The starting design is a helical minibinder of 77 residues, modelled against a NUDIX domain-containing protein from Phenylobacterium.

Target sequence: MRERLTARVLLFDPQGRLLLVRGRATPDAELSFWFTVGGGVDPGETLEAGALREVAEETGFTAVELGPVVWERASVFTLADGETVILKESYFVARCPGGDPSRAAWEPHEVVLMDDIRWWEIEEIAAAEEMIYPERLRELLPDIVAGRLPATPLEISVEV

Starting binder: MKKELKKFLEKVKDPKTLENIMAYAVFSAYLFGIDLDKFLKKMRKDKNVRKIFDKYSKEEKEEALKEAKKLVEELIK

This is the structural model for those sequences.
């Protein structure tokens, strides 16, 4: 069974706001969803290095204080031949000085599917009707903001 | 994420064909760990996606989905 490793980052500014990126189902869809910065870990790269690289690529932020992994999420992607890939995400908590994220490192084709990035207030996330990933983010985020981190990463998968 | 997205967009050019819309759906489900069936259900209700889907039979949509899965499988190998 194949695995795909992804590093995700719960990136907070000094005001306790969380950075989220908006994706769309297709370039022309009205359907959109919000997710944390992050992406696939490269061969030979640690989870930590991948997390920092993805933050820099997606935001331009390099003054990032990377904390521990707080959540693990797994999902299954089924190939055409019926074989599966396990999609494994590790979620770091992190802090930065804040400011406006820069899309300067975004290539033109990246903006086809990802068309917004901004800071969200925690109360704004709690009230949102938009799709926000991971599925349990709203439920679990208050503990993270309060500094009540799990002793070991919490398993947050909804389908395994 | 940049490398996977770049490879996908080199293969999938016109988002308005049935085949390419299915490819976008499958690839997005892969990238973000979203349940594909649940995602497709929401897409079928999307105002702009429905305009394309409504032109095709159930069988045509199922075949396009099958081909989209093959395309994404090749890209992630």
């Amino acid at each position: 069974m194949r695995e795909r490793l992804t590093a995700r980052v719960l990136l907070f500014d000094p005001q306790g706001r969380l950075l989220l990126v908006r994706g769309r189902a297709t370039p022309d869809a009205e359907l959109s969803f919000w997710f944390t910065v992050g992406g696939g870990v490269d061969p030979g790269e640690t989870l930590e290095a991948g997390a920092l690289r993805e933050v820099a690529e997606e935001t331009g932020f390099t003054a990032v204080e990377l904390g521990p992994v707080v959540w693990e999420r797994a999902s299954v992607f089924t190939l055409a031949d019926g074989e599966t890939v396990i999609l494994k995400e590790s979620y770091f908590v992190a802090r930065c000085p804040g400011g406006d994220p820069s899309r300067a490192a975004w290539e033109p084709h990246e903006v086809v599917l990802m068309d917004d990035i901004r800071w969200w207030e925690i109360e704004e996330i709690a009230a949102a009707e938009e799709m926000i990933y991971p599925e349990r983010l709203r439920e679990l985020l208050p503990d993270i903001v309060a500094g009540r981190l799990p002793a070991t990463p919490l398993e947050i998968s909804v389908e395994v | 994420m940049k490398k996977e997205l770049k490879k996908f967009l080199e293969k999938v050019k016109d988002p308005k064909t049935l085949e390419n819309i299915m490819a976008y759906a499958v690839f997005s489900a892969y990238l973000f760990g979203i349940d594909l069936d649940k995602f497709l259900k929401k897409m079928r209700k999307d105002k702009n996606v429905r305009k394309i889907f409504d032109k095709y039979s159930k069988e045509e949509k199922e075949e396009a989905l099958k081909e989209a899965k093959k395309l994404v499988e090749e890209l992630i190998k």

The binder's N-terminal end lies among charged target residues, including Arg4, Asp42 and Glu57. Its second helix meets the target's Phe33, Phe35 and Phe77, its third and fourth helices follow the target loop from Ala25 to Leu31, and its last helix reaches the target's Leu79 and Ala80. All structures and binding outcomes here are predictions, with no measurements behind them. Each variant is made from and compared with the parent, the best design so far.

How would you characterise the impact of N48D on the bound state?

Prediction: The bound state is destabilised. The binder's Asn48, in helix 4, hydrogen-bonds to the backbone of target Asp28, whereas aspartate hardly reaches that residue. Aspartate lacks the amide's hydrogen-bond donor and brings negative charge to an acidic loop, which probably explains the loss.

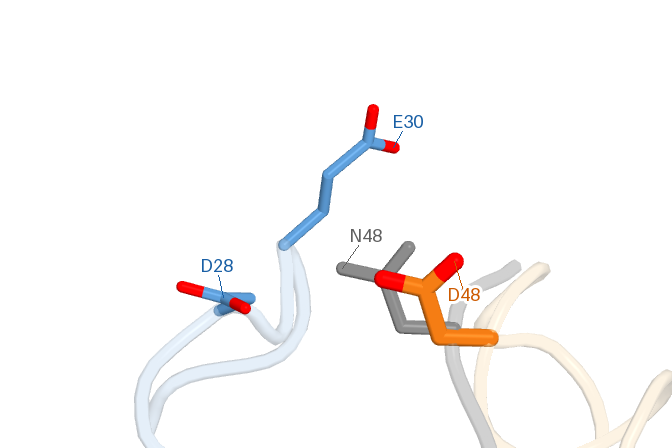
N48D beside target Asp28 and Glu30, with the old side chain in gray, the new one in orange and target residues in blue. These views use one predicted model apiece and draw its polar contacts as dashes; the text follows the consensus of the predictions, so the two can differ.

Does the D35P+A68G variant lose affinity for the target?

Prediction: No, affinity is roughly preserved. Neither the binder's loop residue Asp35 nor its Ala68 in helix 5 has a lasting target contact. Proline only grazes target Glu135 and glycine adds no contact, so the interface changes little and the parent stays.

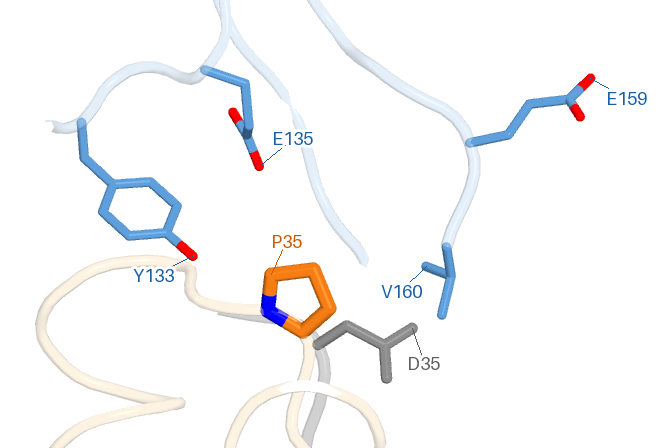
D35P with target Tyr133, Glu135, Glu159 and Val160.

Does binding rise after Y24L+A29W?

Prediction: No, it falls sharply. In helix 2, the binder's Tyr24 rests against target Thr26, Pro27, Val112 and Leu113; leucine keeps only Leu113 and adds Ala25. Tryptophan at binder position 29 reaches target Phe77, Val85 and Leu87, but the neighbouring binder Tyr30 loses its contact with Phe77. Either the missing tyrosine ring or crowding by tryptophan could be responsible.

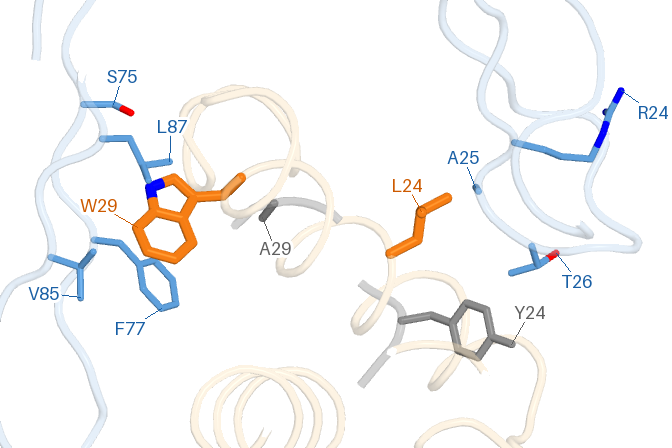
Y24L+A29W with target residues including Ala25, Thr26, Phe77, Val85 and Leu87.

Would the binder bind better or worse after K2L+F27Y+I52V?

Prediction: Better, and this variant becomes the parent. In helix 1, the binder's Lys2 lies against target Glu57 and Glu110 and hydrogen-bonds to the backbone of Ala105. Leucine gives up that bond and settles among target Glu57, Glu58, Ala105, Trp106 and Met114, a partly nonpolar patch. Binder positions 27 and 52 have no steady target contact before or after, so Leu2 is the likeliest contributor, although its effect is not isolated.

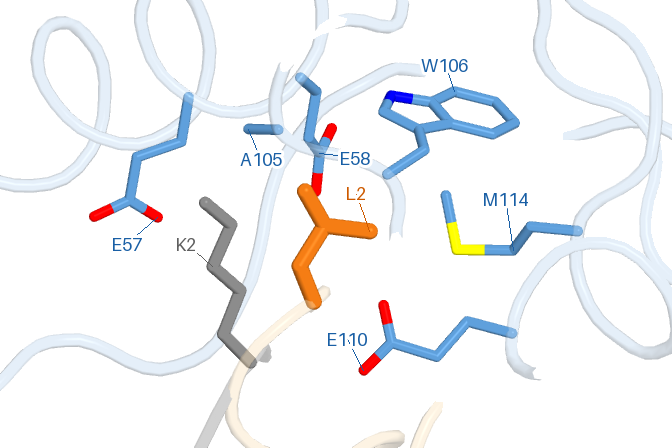
K2L among target Glu57, Glu58, Ala105, Trp106, Glu110 and Met114.

What does K42R+I76F do to affinity for the target?

Prediction: It lowers it greatly. Arginine at binder position 42, in helix 3, keeps lysine's contact with target Met131 and adds target Leu31. In helix 5, the binder's Ile76 leans on target Phe77 and makes a backbone hydrogen bond to target Arg2, and phenylalanine does neither. The ring may fit poorly where the branched side chain sits, though the arginine cannot be cleared of blame.

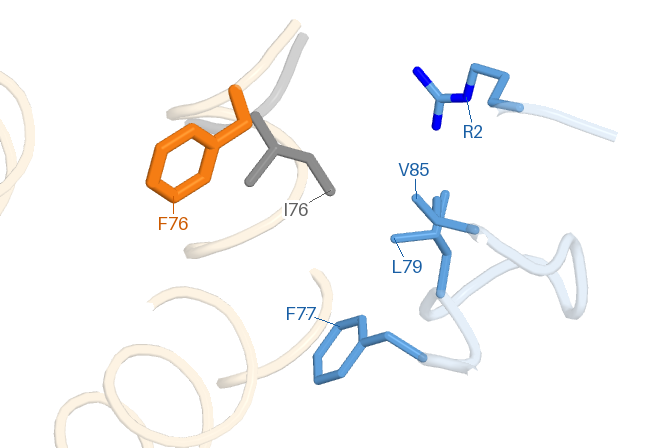
I76F with target Arg2, Phe77, Leu79 and Val85.

What's the verdict on K6R+V26M+N48G?

Prediction: Strongly unfavourable, with much weaker binding. The binder adopts a different pose. Its Lys6 salt bridge to target Glu107 and its Asn48 hydrogen bond to target Asp28 both disappear, and methionine only brushes target Phe77, where the binder's Val26 sits snugly in the parent. With the whole binder rearranged, these losses cannot be assigned to any one substitution.

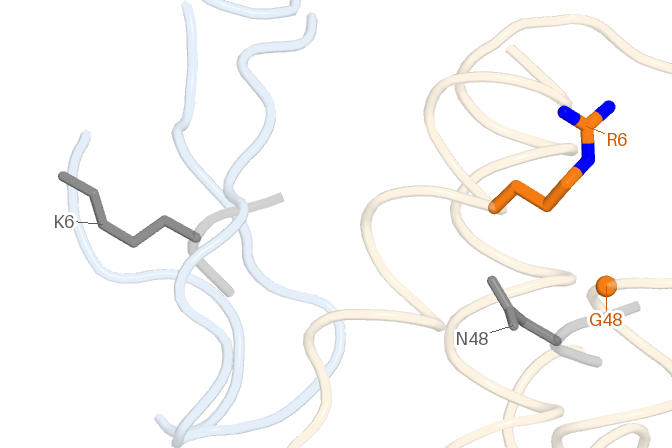
K6R and N48G, with the old binder laid onto the new pose and no target residue near enough to draw.

How does K69I affect the bound state?

Prediction: Its stability is essentially unaltered. The binder's Lys69, in helix 5, touches target Ala80, and isoleucine also reaches Leu79. Elsewhere the binder's Leu9 loses contact with target His109. The extra nonpolar contact brings no evident net benefit, and the parent stays.

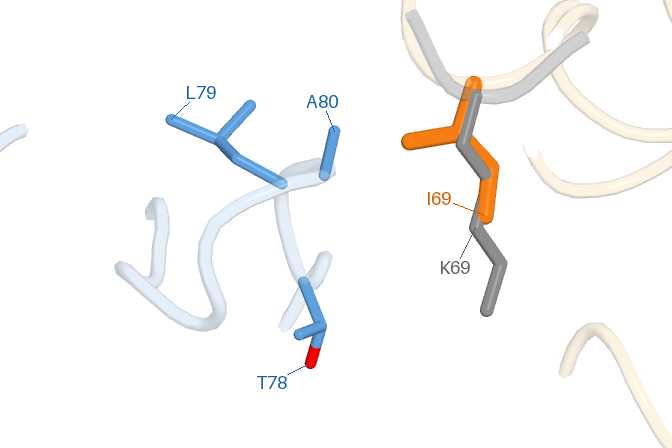
K69I beside target Thr78, Leu79 and Ala80.

Does the L31K variant lose affinity for the target?

Prediction: Yes, affinity is lost. The binder's Leu31, in helix 2, makes a backbone hydrogen bond to target Arg8. Lysine exchanges this for a hydrogen bond and packing with target His109, but places its positive charge near target Arg4. That repulsion, along with contacts lost by the binder's Met1 and Leu2, plausibly outweighs the new bond.

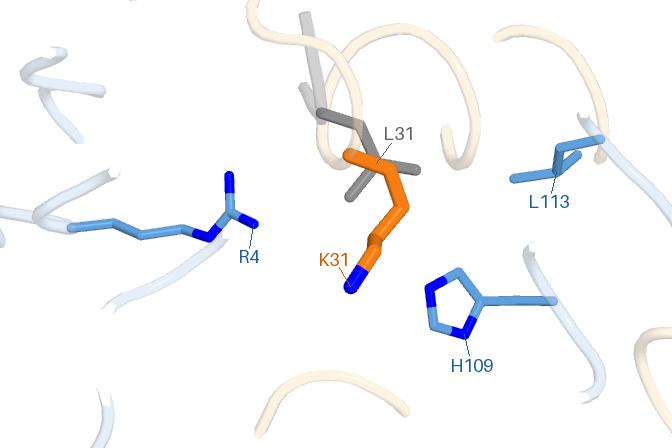
L31K with target Arg4, His109 and Leu113.

Does binding rise after D46V?

Prediction: No, it falls steeply. The binder's Asp46, in the loop between helices 3 and 4, nestles against target Ala29 and Glu30 and hydrogen-bonds to the backbone of target Glu30 and Leu31. Valine's side chain cannot accept such bonds and holds no contact. The pose shifts and the binder's Lys47 loses its salt bridge to target Glu30, suggesting that Asp46 anchors this region.

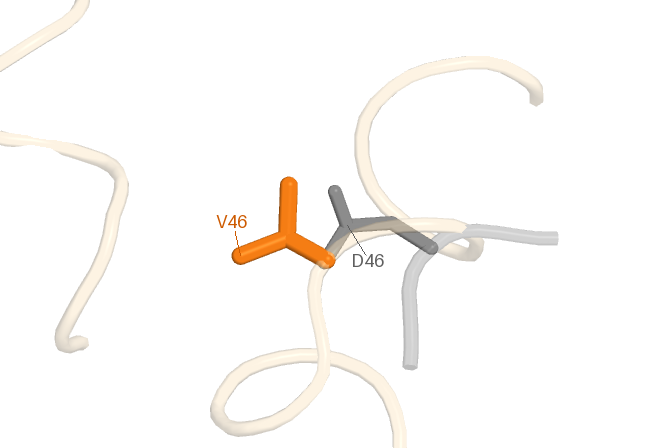
D46V, with the old binder laid onto the new pose and no target residue near enough to draw.

Would the binder bind better or worse after E4L?

Prediction: Worse. The binder's Glu4, in helix 1, forms a salt bridge with target Arg4, which leucine merely skims. Removing the arginine's charge partner is the likely cause, and the binder's Met1 also loses a backbone hydrogen bond to target Glu58.

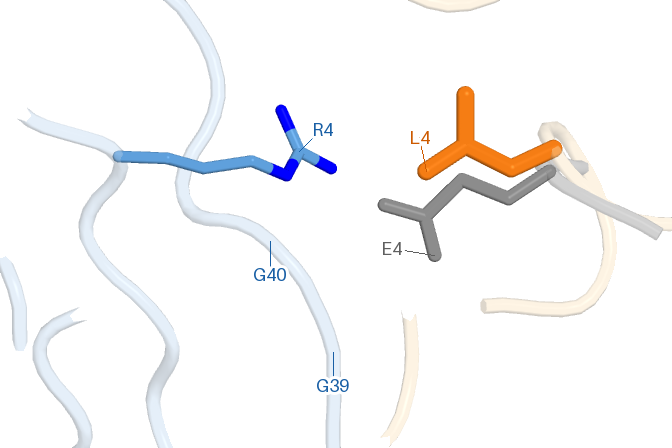
E4L with target Arg4, Gly39 and Gly40.

What does L2K+E4D+L9I do to affinity for the target?

Prediction: It lowers it. All three substitutions lie in helix 1. Lysine at position 2 leaves the patch around target Trp106 and only grazes Glu107. Aspartate at position 4 keeps the charge but loses the salt bridge to target Arg4, perhaps because it is shorter. Isoleucine at position 9 retains target His109 and Leu113 while trading Glu110 for Val112. The first two look costlier, consistent with the earlier variants at those positions.

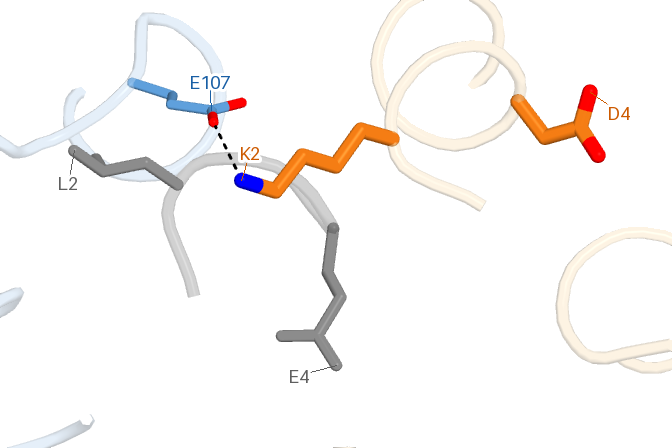
L2K and E4D with target Glu107, the old binder laid onto the new pose.

What's the verdict on K16H?

Prediction: Neutral, with binding about the same. The binder's loop residue Lys16 forms a salt bridge with target Asp28, and histidine keeps only a faint contact. This bridge seems dispensable, as ion pairs open to water often are. The parent stays.

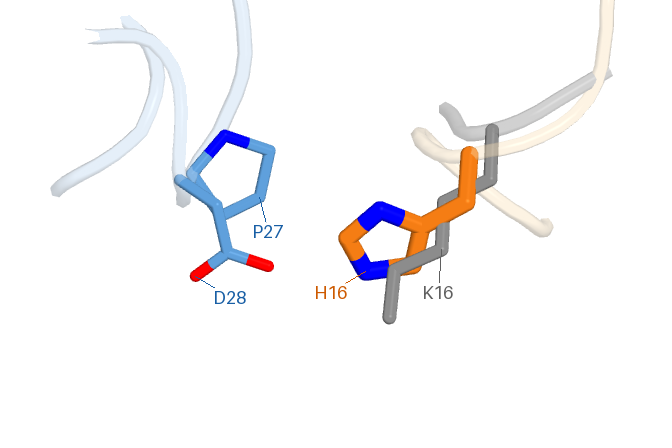
K16H beside target Pro27 and Asp28.

How would you characterise the impact of L31I on the bound state?

Prediction: The bound state is about as stable as before. The backbone hydrogen bond from binder position 31 switches from target Arg8 to Arg4. Taken with L31K, this suggests that the site tolerates a different nonpolar shape more readily than a positive charge. The parent keeps its leucine.

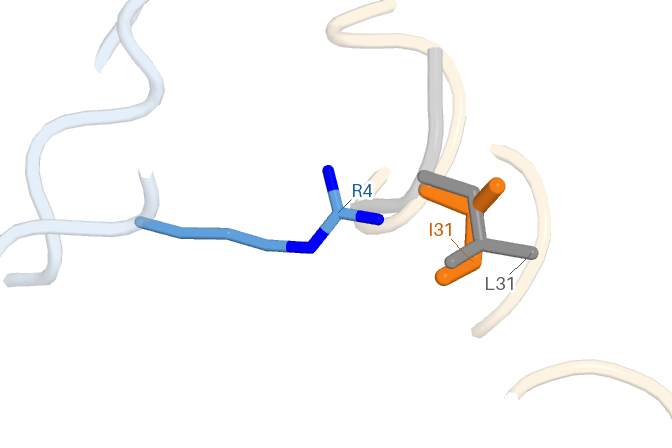
L31I beside target Arg4.

Does the K47Q+K70F variant lose affinity for the target?

Prediction: No, affinity is largely preserved. Glutamine at binder position 47, in helix 4, gives up the salt bridge to target Glu30, while phenylalanine at position 70, in helix 5, firms up a marginal contact with target Ala80. The two effects may be small or may cancel. Neither substitution is carried forward.

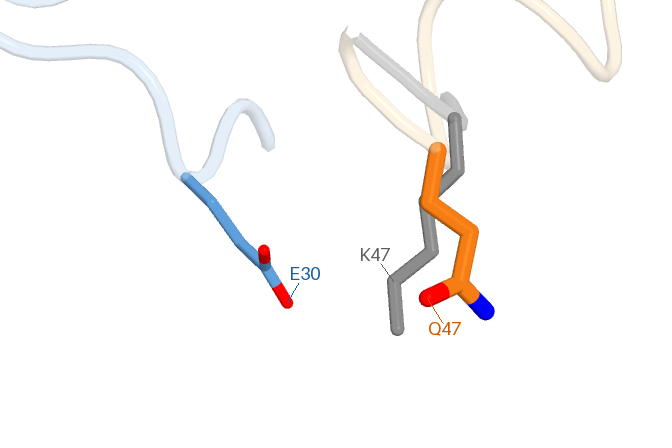
K47Q beside target Glu30.

Does binding rise after M1Y+F32Q?

Prediction: No, it falls a long way. The binder's Met1 makes backbone hydrogen bonds to target Glu54 and Glu58, but the variant takes another pose, with tyrosine against target Met131, Tyr133 and Glu135. At the end of helix 2, glutamine keeps the backbone bond from binder position 32 to target Arg73 and touches Tyr133, but loses target Phe33 and Phe35. A polar amide probably suits those rings poorly, though either substitution could drive the rearrangement.

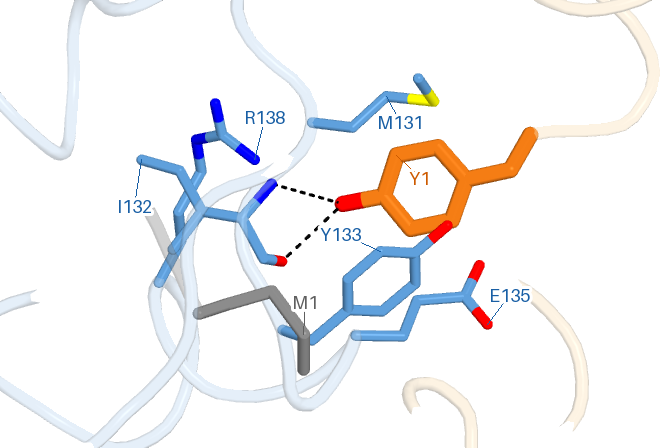
M1Y with target Met131, Ile132, Tyr133, Glu135 and Arg138, the old binder laid onto the new pose.

Would the binder bind better or worse after S28I?

Prediction: Better, so this variant becomes the parent. The binder's Ser28, in helix 2, scarcely reaches target Ala25. Isoleucine presses against both Ala25 and target Phe33, although the binder's Phe39 loses contact with that ring. The larger, nonpolar side chain probably fills hydrophobic space that serine leaves open.

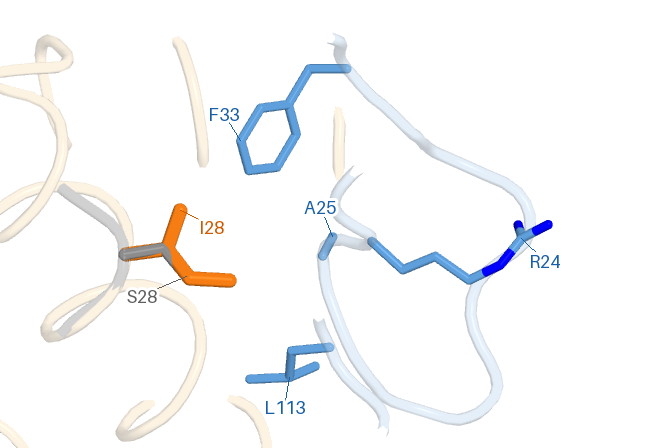
S28I with target Arg24, Ala25, Phe33 and Leu113.

What does F32L+G33L do to affinity for the target?

Prediction: It raises it, and both substitutions are kept. Leucine at binder position 32 retains target Phe33, Phe35 and the backbone bond to Arg73, trading Arg8 for Tyr133. In the adjoining loop, the binder's Gly33 offers only a backbone bond to target Arg73; leucine replaces this with packing across target Arg73, Ala74, Ser75, Leu87, Lys88 and Glu89. Covering these strands plausibly explains the gain, but neither substitution is tested alone.

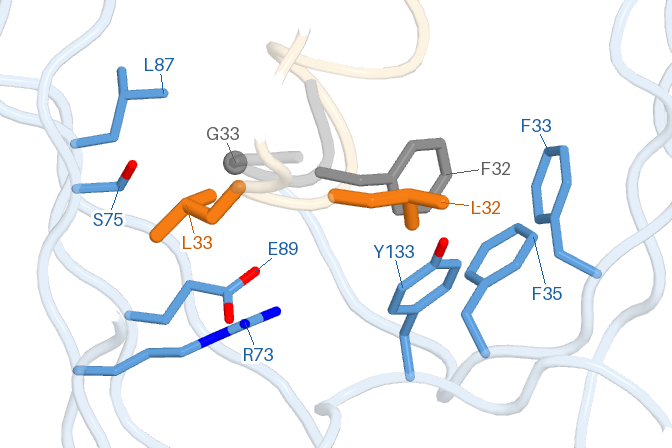
F32L+G33L with target Phe33, Phe35, Arg73, Ser75, Leu87, Glu89 and Tyr133.

The best design overall carries K2L+F27Y+S28I+F32L+G33L+I52V. It is predicted to bind far better than the starting design, with a confidently modelled interface.

Final binder: MLKELKKFLEKVKDPKTLENIMAYAVYIAYLLLIDLDKFLKKMRKDKNVRKVFDKYSKEEKEEALKEAKKLVEELIK

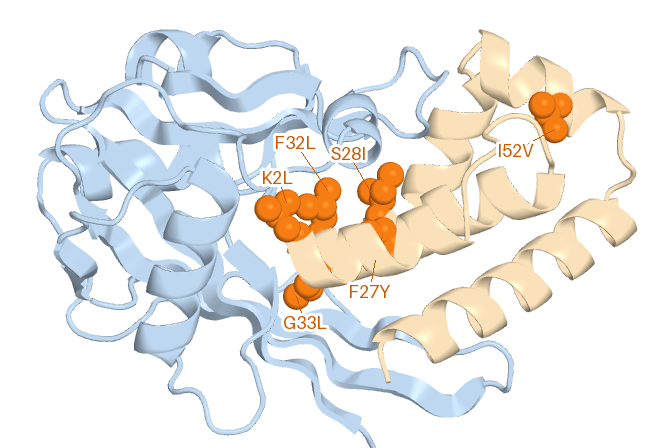
The final complex, with the target in pale blue, the binder in pale orange and side chains that differ from the start as orange spheres.

For this target, the predictions favour aliphatic side chains along the binder's second helix and the loop after it: isoleucine at 28 against target Ala25 and Phe33, and leucines at 32 and 33 over the target's aromatic patch and strands. They also favour leucine at binder position 2, beside target Trp106. Only Ile28 shows its benefit in isolation.

They favour keeping the binder's polar anchors as well: Asp46 and Asn48 for the backbone of the target loop from Asp28 to Leu31, and Glu4 for target Arg4. Binder positions 16, 35, 47, 68, 69 and 70 appear tolerant of the substitutions tried. The changes to avoid are a nonpolar residue at 4 or 46, negative charge at 48 and positive charge at 31. The binder's Met1, Lys6, Tyr24, Val26 and Ile76 also seem worth keeping, though that evidence comes only from combined substitutions.